Side-chain replacements in a nanobody directed at a bacterial ABM domain-containing protein

The target is a bacterial ABM domain-containing protein, and the sequence used here may represent a single domain of it: MYSRNVSFKLKAKSAAEFTKILEGEVIPLLRRQRGFDDAISFIAPERNEAVTISLWNKKEDAETYNQKTYPEILRALSRVIEGTPKVETFEVGNSTSHQIAASAVGC

The binder is a nanobody (VHH) with this starting sequence: QVQLQESGGGLVQAGGSLRLSCAASGSISSDNIMTWYRQAPGKQREWVATMLVPDVTNYASSVEGRFTLSRDNAKNTVYLQMNSLKPEDTAVYYCNLLRGTREYWGQGTQVTVSS

Modelled complex:
């Protein structure tokens, strides 16, 4: 399982609208993506910052999303964000919400 | 590996115009994000403008209405048209390309606006 973490700088007083766009436009689009598992957003209104984390079954699914669909997400968010969102990717190591299987060494 | 080369900087009087260019050594696809930053002496690097996707641009409030991004795909070049320049626009301007998770920077071009 693979995470895609995106850090946003928000325009002043835009946190509520950012959340509205996530709920109404972004999340429905994510739910239709091949290999999409889950997403969570974090909002820091006093700093005009947000972080979204999306979880993907395979690295290739996250890469396809990045190439084909993420530009539409950026278009939807463009009026509430500043700068260039910072994207970082990780393998999921541990989760209390998801079963993360360790690699089995065959006997 | 992508190399970026900025050009078009120089000395201009307040109220004047300059057009900066950022040429990439390889093809720029529609999923590449192109950003201009600037850095004045003794200050932190400051975001100026981003072409998030084709036909979607955003600008820092300090430059909105005065600066305009455009792209020439045949030349693999993004332009920053700077109008109504002010002394506070004086800085080294850097081009940045984000391709997937990889980030590339140019060497910078100096813009100096005299009063």
């Amino acid at each position: 399982m693979y995470s895609r973490n995106v850090s946003f700088k928000l325009k002043a007083k835009s946190a509520a609208e950012f959340t509205k766009i996530l709920e109404g436009e972004v999340i429905p689009l994510l739910r239709r993506q091949r290999g999409f598992d889950d997403a969570i957003s974090f909002i820091a209104p006093e700093r005009n910052e947000a972080v979204t984390i999306s979880l993907w079954n395979k690295k290739e699914d996250a890469e396809t999303y990045n190439q084909k669909t993420y530009p539409e997400i950026l278009r939807a968010l463009s009026r509430v964000i500043e700068g260039t969102p910072k994207v970082e990717t990780f393998e999921v190591g541990n989760s209390t919400s998801h079963q993360i299987a360790a690699s089995a060494v065959g006997c | 590996q992508v190399q970026l080369q900025e050009s078009g900087g120089g000395l201009v009087q307040a109220g004047g115009s300059l057009r900066l260019s950022c040429a990439a050594s390889g093809s720029i696809s529609s999923d590449n994000i192109m950003t201009w930053y600037r850095q004045a002496p003794g200050k932190q690097r400051e975001w100026v403008a981003t072409m998030l996707v084709p036909d979607v641009t955003n600008y820092a409030s300090s430059v909105e209405g005065r600066f305009t991004l455009s792209r020439d795909n045949a030349k693999n070049t993004v332009y920053l048209q700077m109008n109504s320049l002010k002394p506070e626009d004086t800085a080294v301007y850097y081009c940045n390309l984000l391709r997937g998770t990889r980030e590339y920077w140019g060497q910078g071009t100096q813009v100096t606006v005299s009063s």

Residues are numbered sequentially along each chain, not by an antibody scheme. The site on the target runs from a helical surface (N66, Q67, P71, L74, R75 and S78), through a loop (I81 to P85), into a strand (K86 to T89). All effects on binding are predictions drawn from computer-built structures, and neither those structures nor the outcomes have been measured. Each round modifies the best design so far, called the reference, which is initially the starting nanobody.

Round 1. The replacement V56Q puts a longer, polar side chain in place of a CDR2 valine that rests against target R75. The variant ranks lower, and the starting design remains the reference. No reliable pose emerges, so the contacts of Q56 are unknown, although a compact valine may suit the hydrocarbon stem of the arginine better than a flexible amide does.

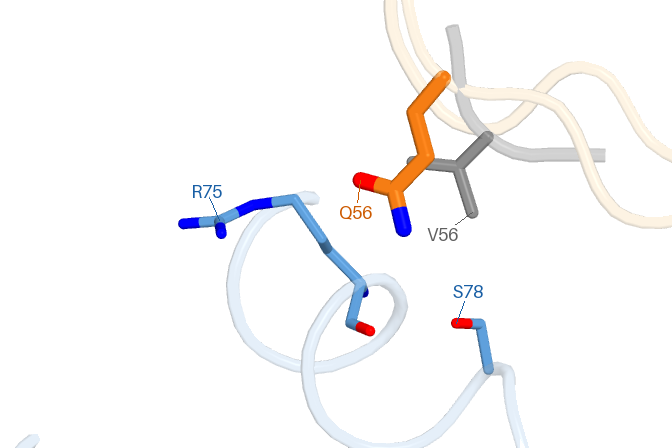
V56Q beside target R75 and S78, with the old side chain in gray, the new one in orange and target residues in blue. The close-ups each come from a single predicted structure, whose polar contacts are dashed; some don't hold up in repeat predictions, and the text doesn't count them.

Round 2. In CDR1, D31T replaces an aspartate that only grazes target Q67 and P71. This design comes out ahead in the prediction and becomes the reference. T31 packs against Q67, while elsewhere binder T50 gains contact with target G83 and binder E103 forms a salt bridge with target K86. A neutral side chain may sit more easily beside these uncharged helical residues, but the gain could also reflect adjustment across the interface.

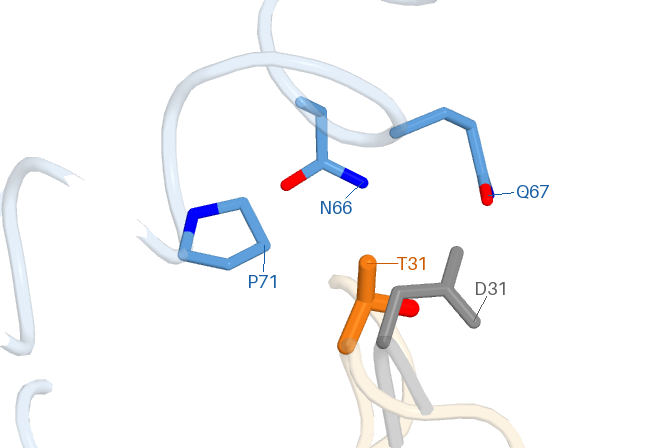
D31T with target N66, Q67 and P71.

Round 3. L52M exchanges a branched CDR2 leucine, which lies against target S78, I81 and P85, for an unbranched methionine. It ranks lower and is dropped. The variant cannot be placed on the target with confidence. Since both residues are hydrophobic, the result suggests that shape matters where the target's helix meets its loop.

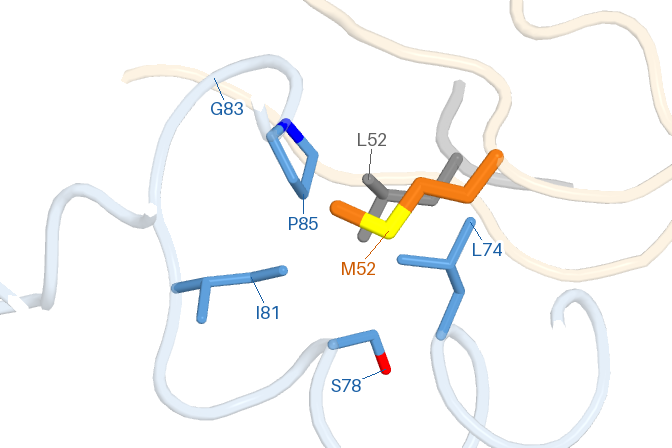
L52M among target L74, S78, I81, G83 and P85.

Round 4. V53G removes the CDR2 side chain that covers target P71 and L74. The prediction puts it behind the reference, so valine stays. There is no dependable pose to inspect, but glycine plausibly leaves this nonpolar patch uncovered and makes the binder's loop more flexible.

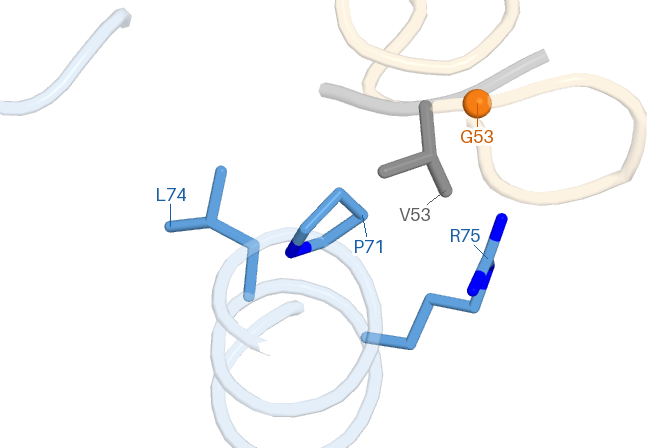
V53G opposite target P71, L74 and R75.

Round 5. In CDR3, E103L substitutes leucine for the glutamate that pairs with target K86. The two designs rank about level, and the reference is unchanged. Without the salt bridge, L103 merely brushes target T84. Binder N96 gains a hydrogen bond to T84, and binder T50 loses its contact with target G83. These changes may cancel, or the salt bridge may contribute little, as is common for charge pairs exposed to water.

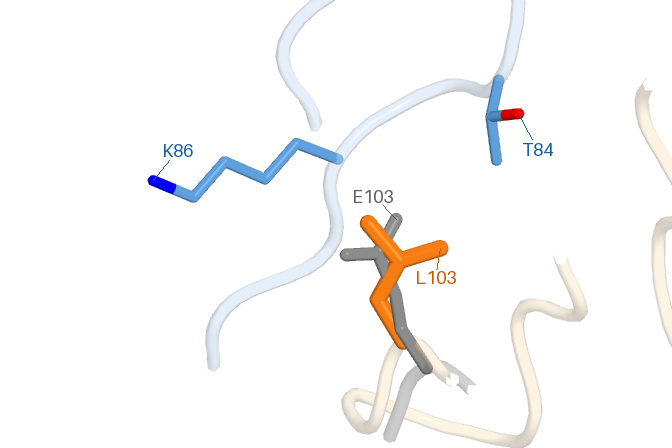
E103L near target T84 and K86.

Round 6. V53T turns one methyl group of the valine lying on target P71 and L74 into a hydroxyl. The variant ranks far higher and becomes the reference, now carrying D31T and V53T. T53 touches the same target residues, while binder E103 gains packing against target K86 and binder T50 stops packing against target G83. Threonine probably preserves the fit of a branched side chain while adding useful polarity, but the contacts do not explain the size of the gain.

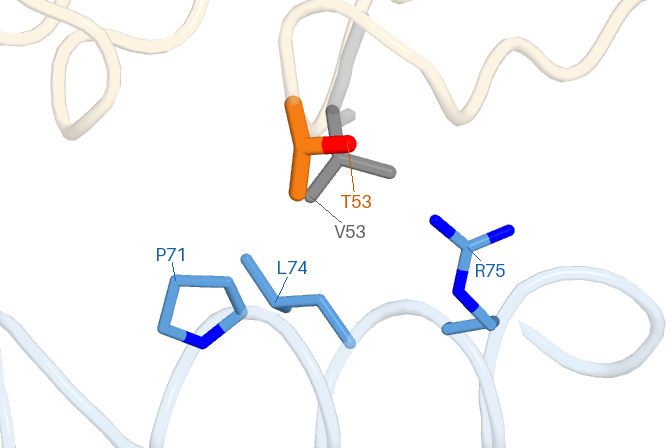
V53T opposite target P71, L74 and R75.

Round 7. L98Q introduces an amide at a CDR3 position where leucine leans on target T84. It comes out behind and is not adopted. Q98 still packs against T84 and adds a hydrogen bond to the backbone of target P85. In this setting, the new bond may not repay the cost of stripping water from the amide.

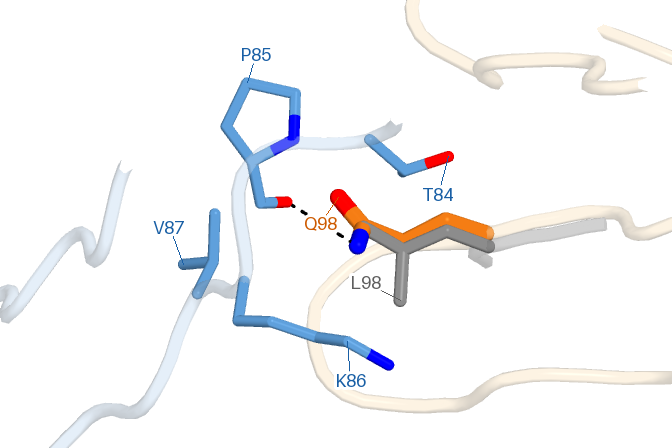
L98Q alongside target T84, P85, K86 and V87.

Round 8. T50S removes a methyl group from the CDR2 threonine that hydrogen-bonds to the backbone of target G83. The result ranks lower, leaving the reference in place. S50 bonds to target T84 instead, binder Y37 loses its own hydrogen bond to T84, and binder L52 loses contact with target I81 and P85. The change of partner appears to loosen the surrounding contacts with the loop.

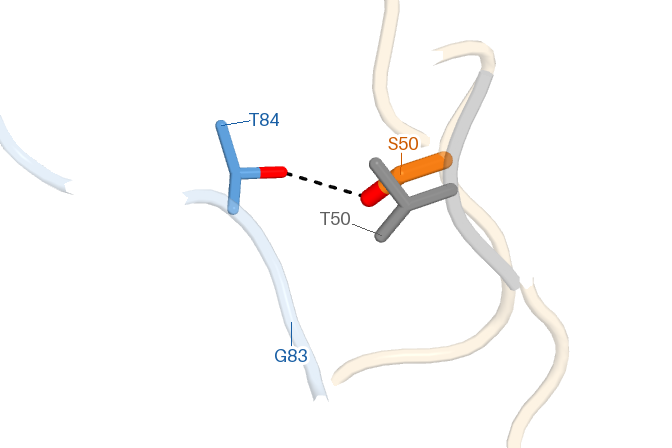
T50S next to target G83 and T84.

Round 9. T35Q, L52I, T53V and L98V are made together. In the reference, binder T35 hydrogen-bonds to target T84 and binder L98 packs against it. Binder L52 contacts target L74, S78, I81 and P85, and binder T53 covers target P71 and L74. The combination falls far behind and is discarded. Its pose is uncertain. Undoing the favorable V53T probably contributes, but the loss cannot be divided among the replacements.

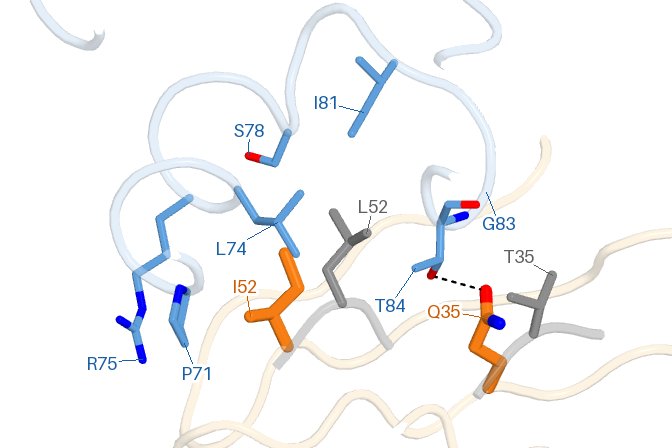
L52I and T35Q with target residues including L74, S78, I81 and T84.

Round 10. T101K places a long, positively charged side chain in CDR3, where threonine lies against target V87 and E88. It ranks far lower, and threonine is retained. Although lysine could in principle pair with E88, the model offers no trustworthy arrangement of the complex. One possibility is that CDR3 approaches the strand too closely to accommodate so long a residue.

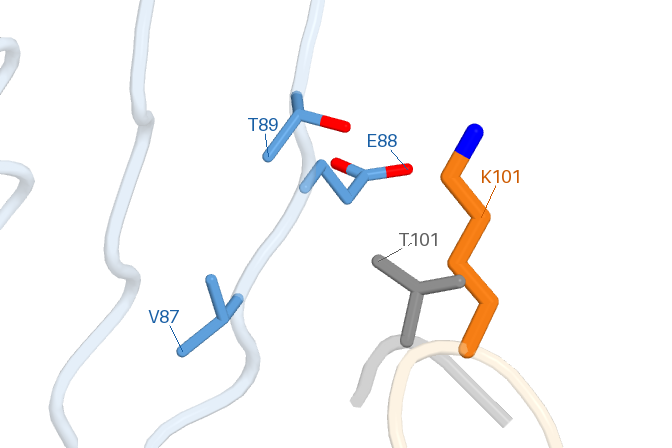
T101K beside target V87, E88 and T89.

Round 11. D55W puts a large aromatic group in place of a CDR2 aspartate that makes only glancing contact with target R75. The variant comes out far behind and is set aside. W55 finds no consistent partner on the target, and binder E103 loses its packing against target K86. The replacement probably gives up a favorable charge near the arginine while leaving a hydrophobic ring with nowhere to settle.

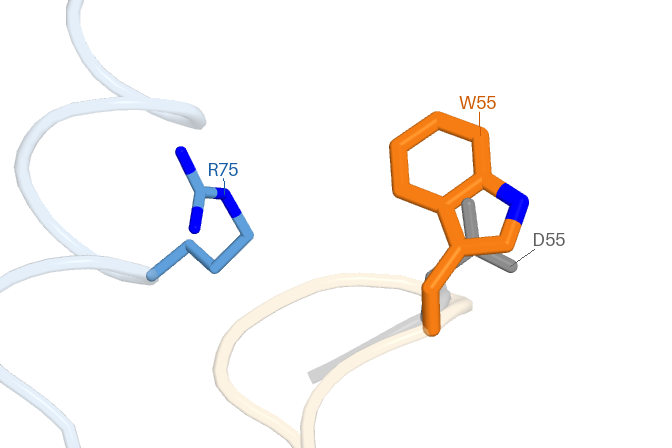
D55W near target R75.

Round 12. L52F enlarges the leucine seated among target L74, S78, I81 and P85. The design ranks far lower, so leucine stays. F52 keeps these contacts except for P85. Binder T31 and I33 gain packing against target P71 and L74, respectively, but binder T53 loses P71, and the hydrogen bonds from binder Y37 and T50 to the target loop disappear. The ring seems to fit only by shifting its neighbors.

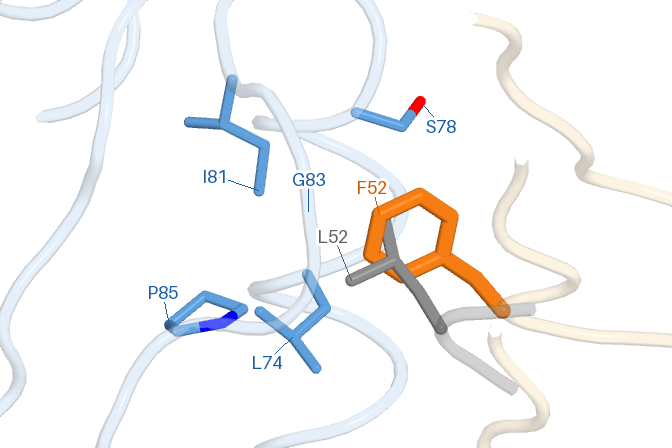
L52F among target L74, S78, I81, G83 and P85.

Round 13. This round combines T35I, L52T, Y59F and E103R. Beforehand, binder T35 hydrogen-bonds to target T84, L52 sits between the target's helix and loop, Y59 grazes target K11, and E103 packs and pairs with target K86. The prediction places the variant far behind, and none of its replacements is kept. With no convincing pose, the causes are conjectural: position 35 loses its hydroxyl, position 52 shrinks, and position 103 brings a positive charge toward a lysine.

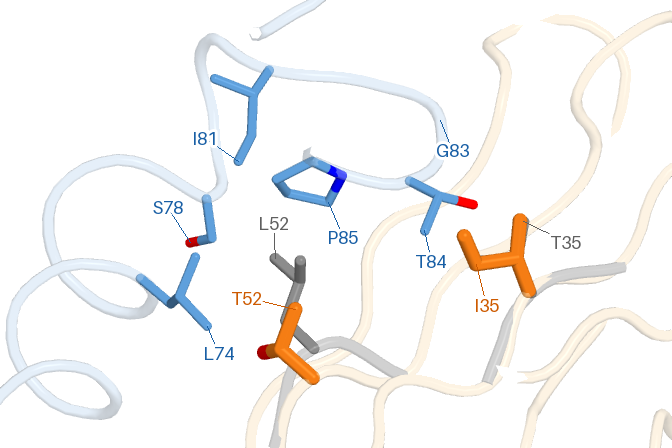
L52T and T35I, with the variant laid onto the earlier design's pose, near target L74, S78, I81 and T84.

Round 14. T31D, D55G, L98Q and T101S are introduced together. Of the outgoing binder residues, T31 contacts target Q67, D55 brushes target R75, L98 rests on target T84, and T101 lies along target V87 and E88. This set ranks far lower and is not carried forward. D31 still contacts Q67, G55 has no stable partner, Q98 bonds to the backbone of target P85, and S101 scarcely reaches the strand. Binder Y37 and T50 lose their hydrogen bonds to the loop, and binder E103 its packing against target K86. The decline may be the sum of these scattered losses.

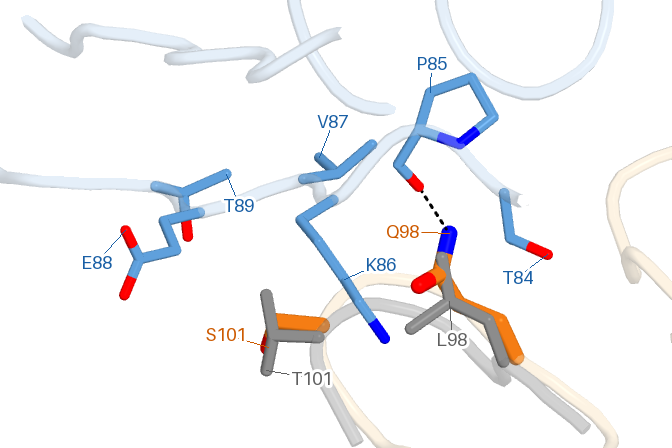
L98Q and T101S along target residues T84 to T89.

Round 15. L52I moves the branch point of the side chain that touches target L74, S78, I81 and P85. It comes out far behind, and the reference stands. The model settles on no reliable pose. Because isoleucine matches leucine in size and is similarly hydrophobic, branching next to the backbone is the likely difficulty. This replacement could by itself account for the outcome of round 9.

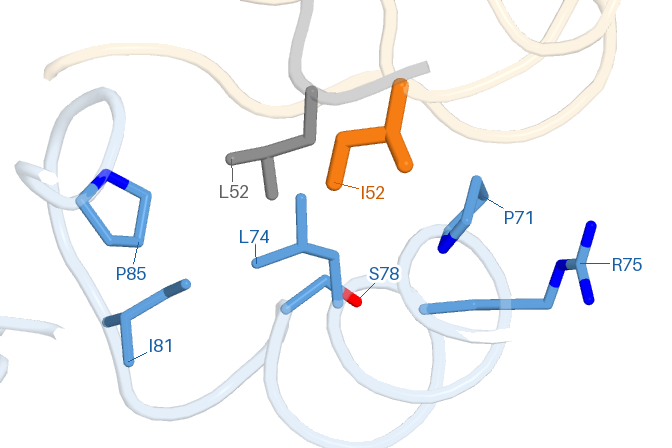
L52I with target residues including L74, S78, I81 and P85.

Round 16. The replacements are I33L, L52K, N58H and E103I. In the reference, binder I33 touches target P85, L52 occupies the junction of helix and loop, N58 hydrogen-bonds to the backbone of target S78 and I81, and E103 pairs with target K86. The variant ranks far lower and is dropped. Its contacts cannot be assigned with confidence. A charged lysine in the largely nonpolar surroundings of position 52 is a plausible cause, though it is not tested alone.

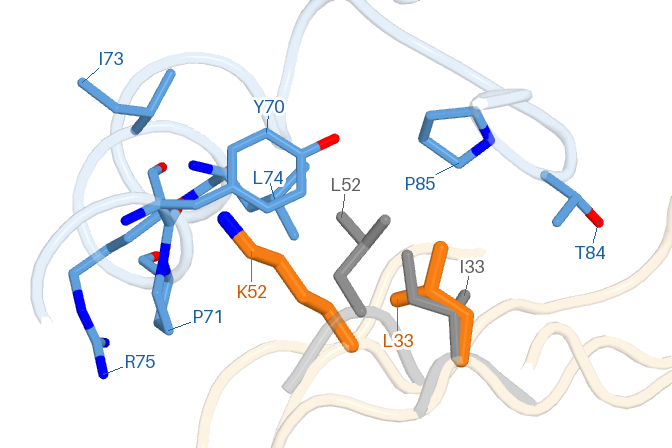
L52K and I33L, with the variant laid onto the earlier design's pose, near target P71, L74, T84 and P85.

Round 17. N32D, T50S, N58H and L98Q are combined. Binder N32 has no lasting target contact, T50 bonds to the backbone of target G83, N58 bonds to the backbone of target S78 and I81, and L98 rests on target T84. The design ranks higher and becomes the reference with all four replacements. H58 packs along target I81, E82 and G83 and hydrogen-bonds to the backbone of I81 and G83. S50 bonds to T84 and Q98 to the backbone of target P85, while D32 has no steady partner. As in round 8, binder Y37 loses its bond to T84, and binder L52 its contacts with I81 and P85. Since T50S and L98Q each rank lower alone, the broad contact of H58 may offset or complement them, but its effect is not separated from that of N32D.

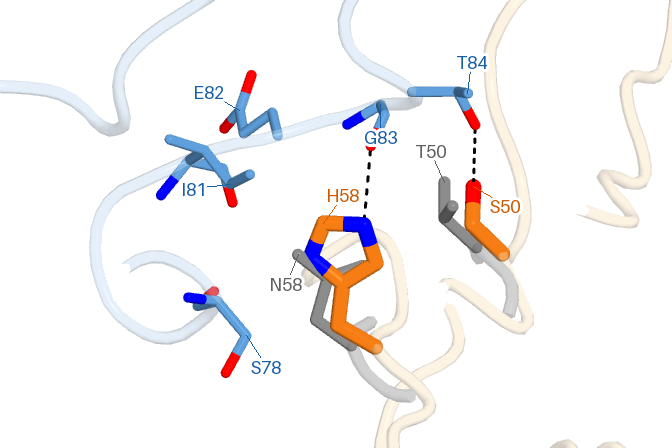
N58H and T50S beside target S78 and I81 to T84.

Round 18. T53E, D55Q, H58N and T101I are applied together. At this stage binder T53 rests on target P71, D55 forms a salt bridge with target R75, H58 lies along target I81 to G83, and T101 contacts target V87 and E88. The variant comes out far behind in the prediction, and the reference is kept. No credible pose is found. Losing the charge pair and the histidine ring may both contribute, as may the larger side chains at positions 53 and 101.

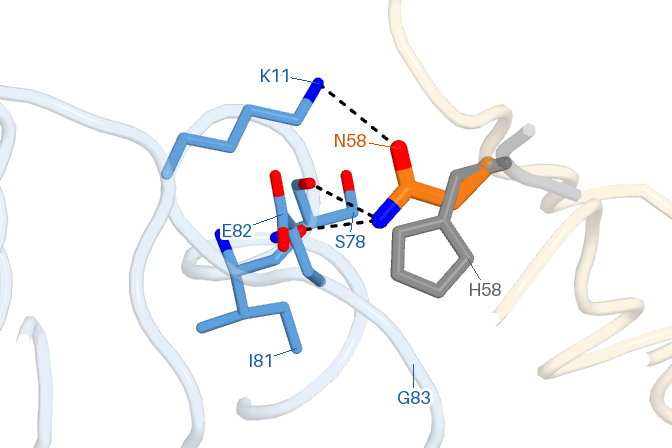
H58N with target K11, S78, I81, E82 and G83.

The best design overall is that of round 17, which carries D31T, N32D, T50S, V53T, N58H and L98Q. It ranks far higher than the starting nanobody, and its interface is predicted with confidence.

Its sequence is: QVQLQESGGGLVQAGGSLRLSCAASGSISSTDIMTWYRQAPGKQREWVASMLTPDVTHYASSVEGRFTLSRDNAKNTVYLQMNSLKPEDTAVYYCNLQRGTREYWGQGTQVTVSS

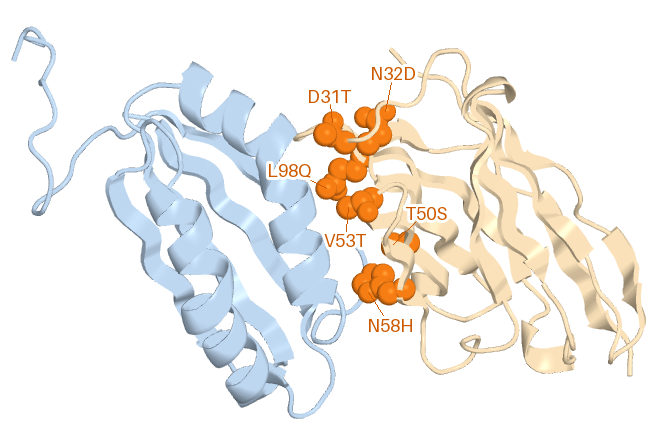
The whole final complex, with the target in pale blue, the binder in pale orange and the side chains that differ from the start as orange spheres.

Against the target's helical surface, the predictions favor closely fitting side chains of modest size. The clearest preference is for leucine at binder position 52, against target L74 and S78, since methionine ranks lower and isoleucine and phenylalanine far lower. Threonine is preferred at position 53, over target P71, and at position 31, beside target Q67. Target R75 is best met by valine at 56 for packing and aspartate at 55 for charge.

Along the target loop, the predictions favor polar groups that reach T84 and the backbone. Binder T35, S50, H58 and Q98 supply these hydrogen bonds, supported by packing from I33 and framework W47. S50 and Q98 are favored only as part of the set that includes H58 and D32. At the strand, threonine at binder position 101 suits target V87 and E88, whereas the salt bridge from binder E103 to target K86 appears dispensable in the one design where it is removed alone.

The predictions argue against reshaping L52, removing the side chain at 53, or placing tryptophan at 55, glutamine at 56 or lysine at 101. They also favor judging replacements along the loop together, because an added hydrogen bond need not improve predicted binding, and a replacement that ranks lower alone can belong to a combination that ranks higher.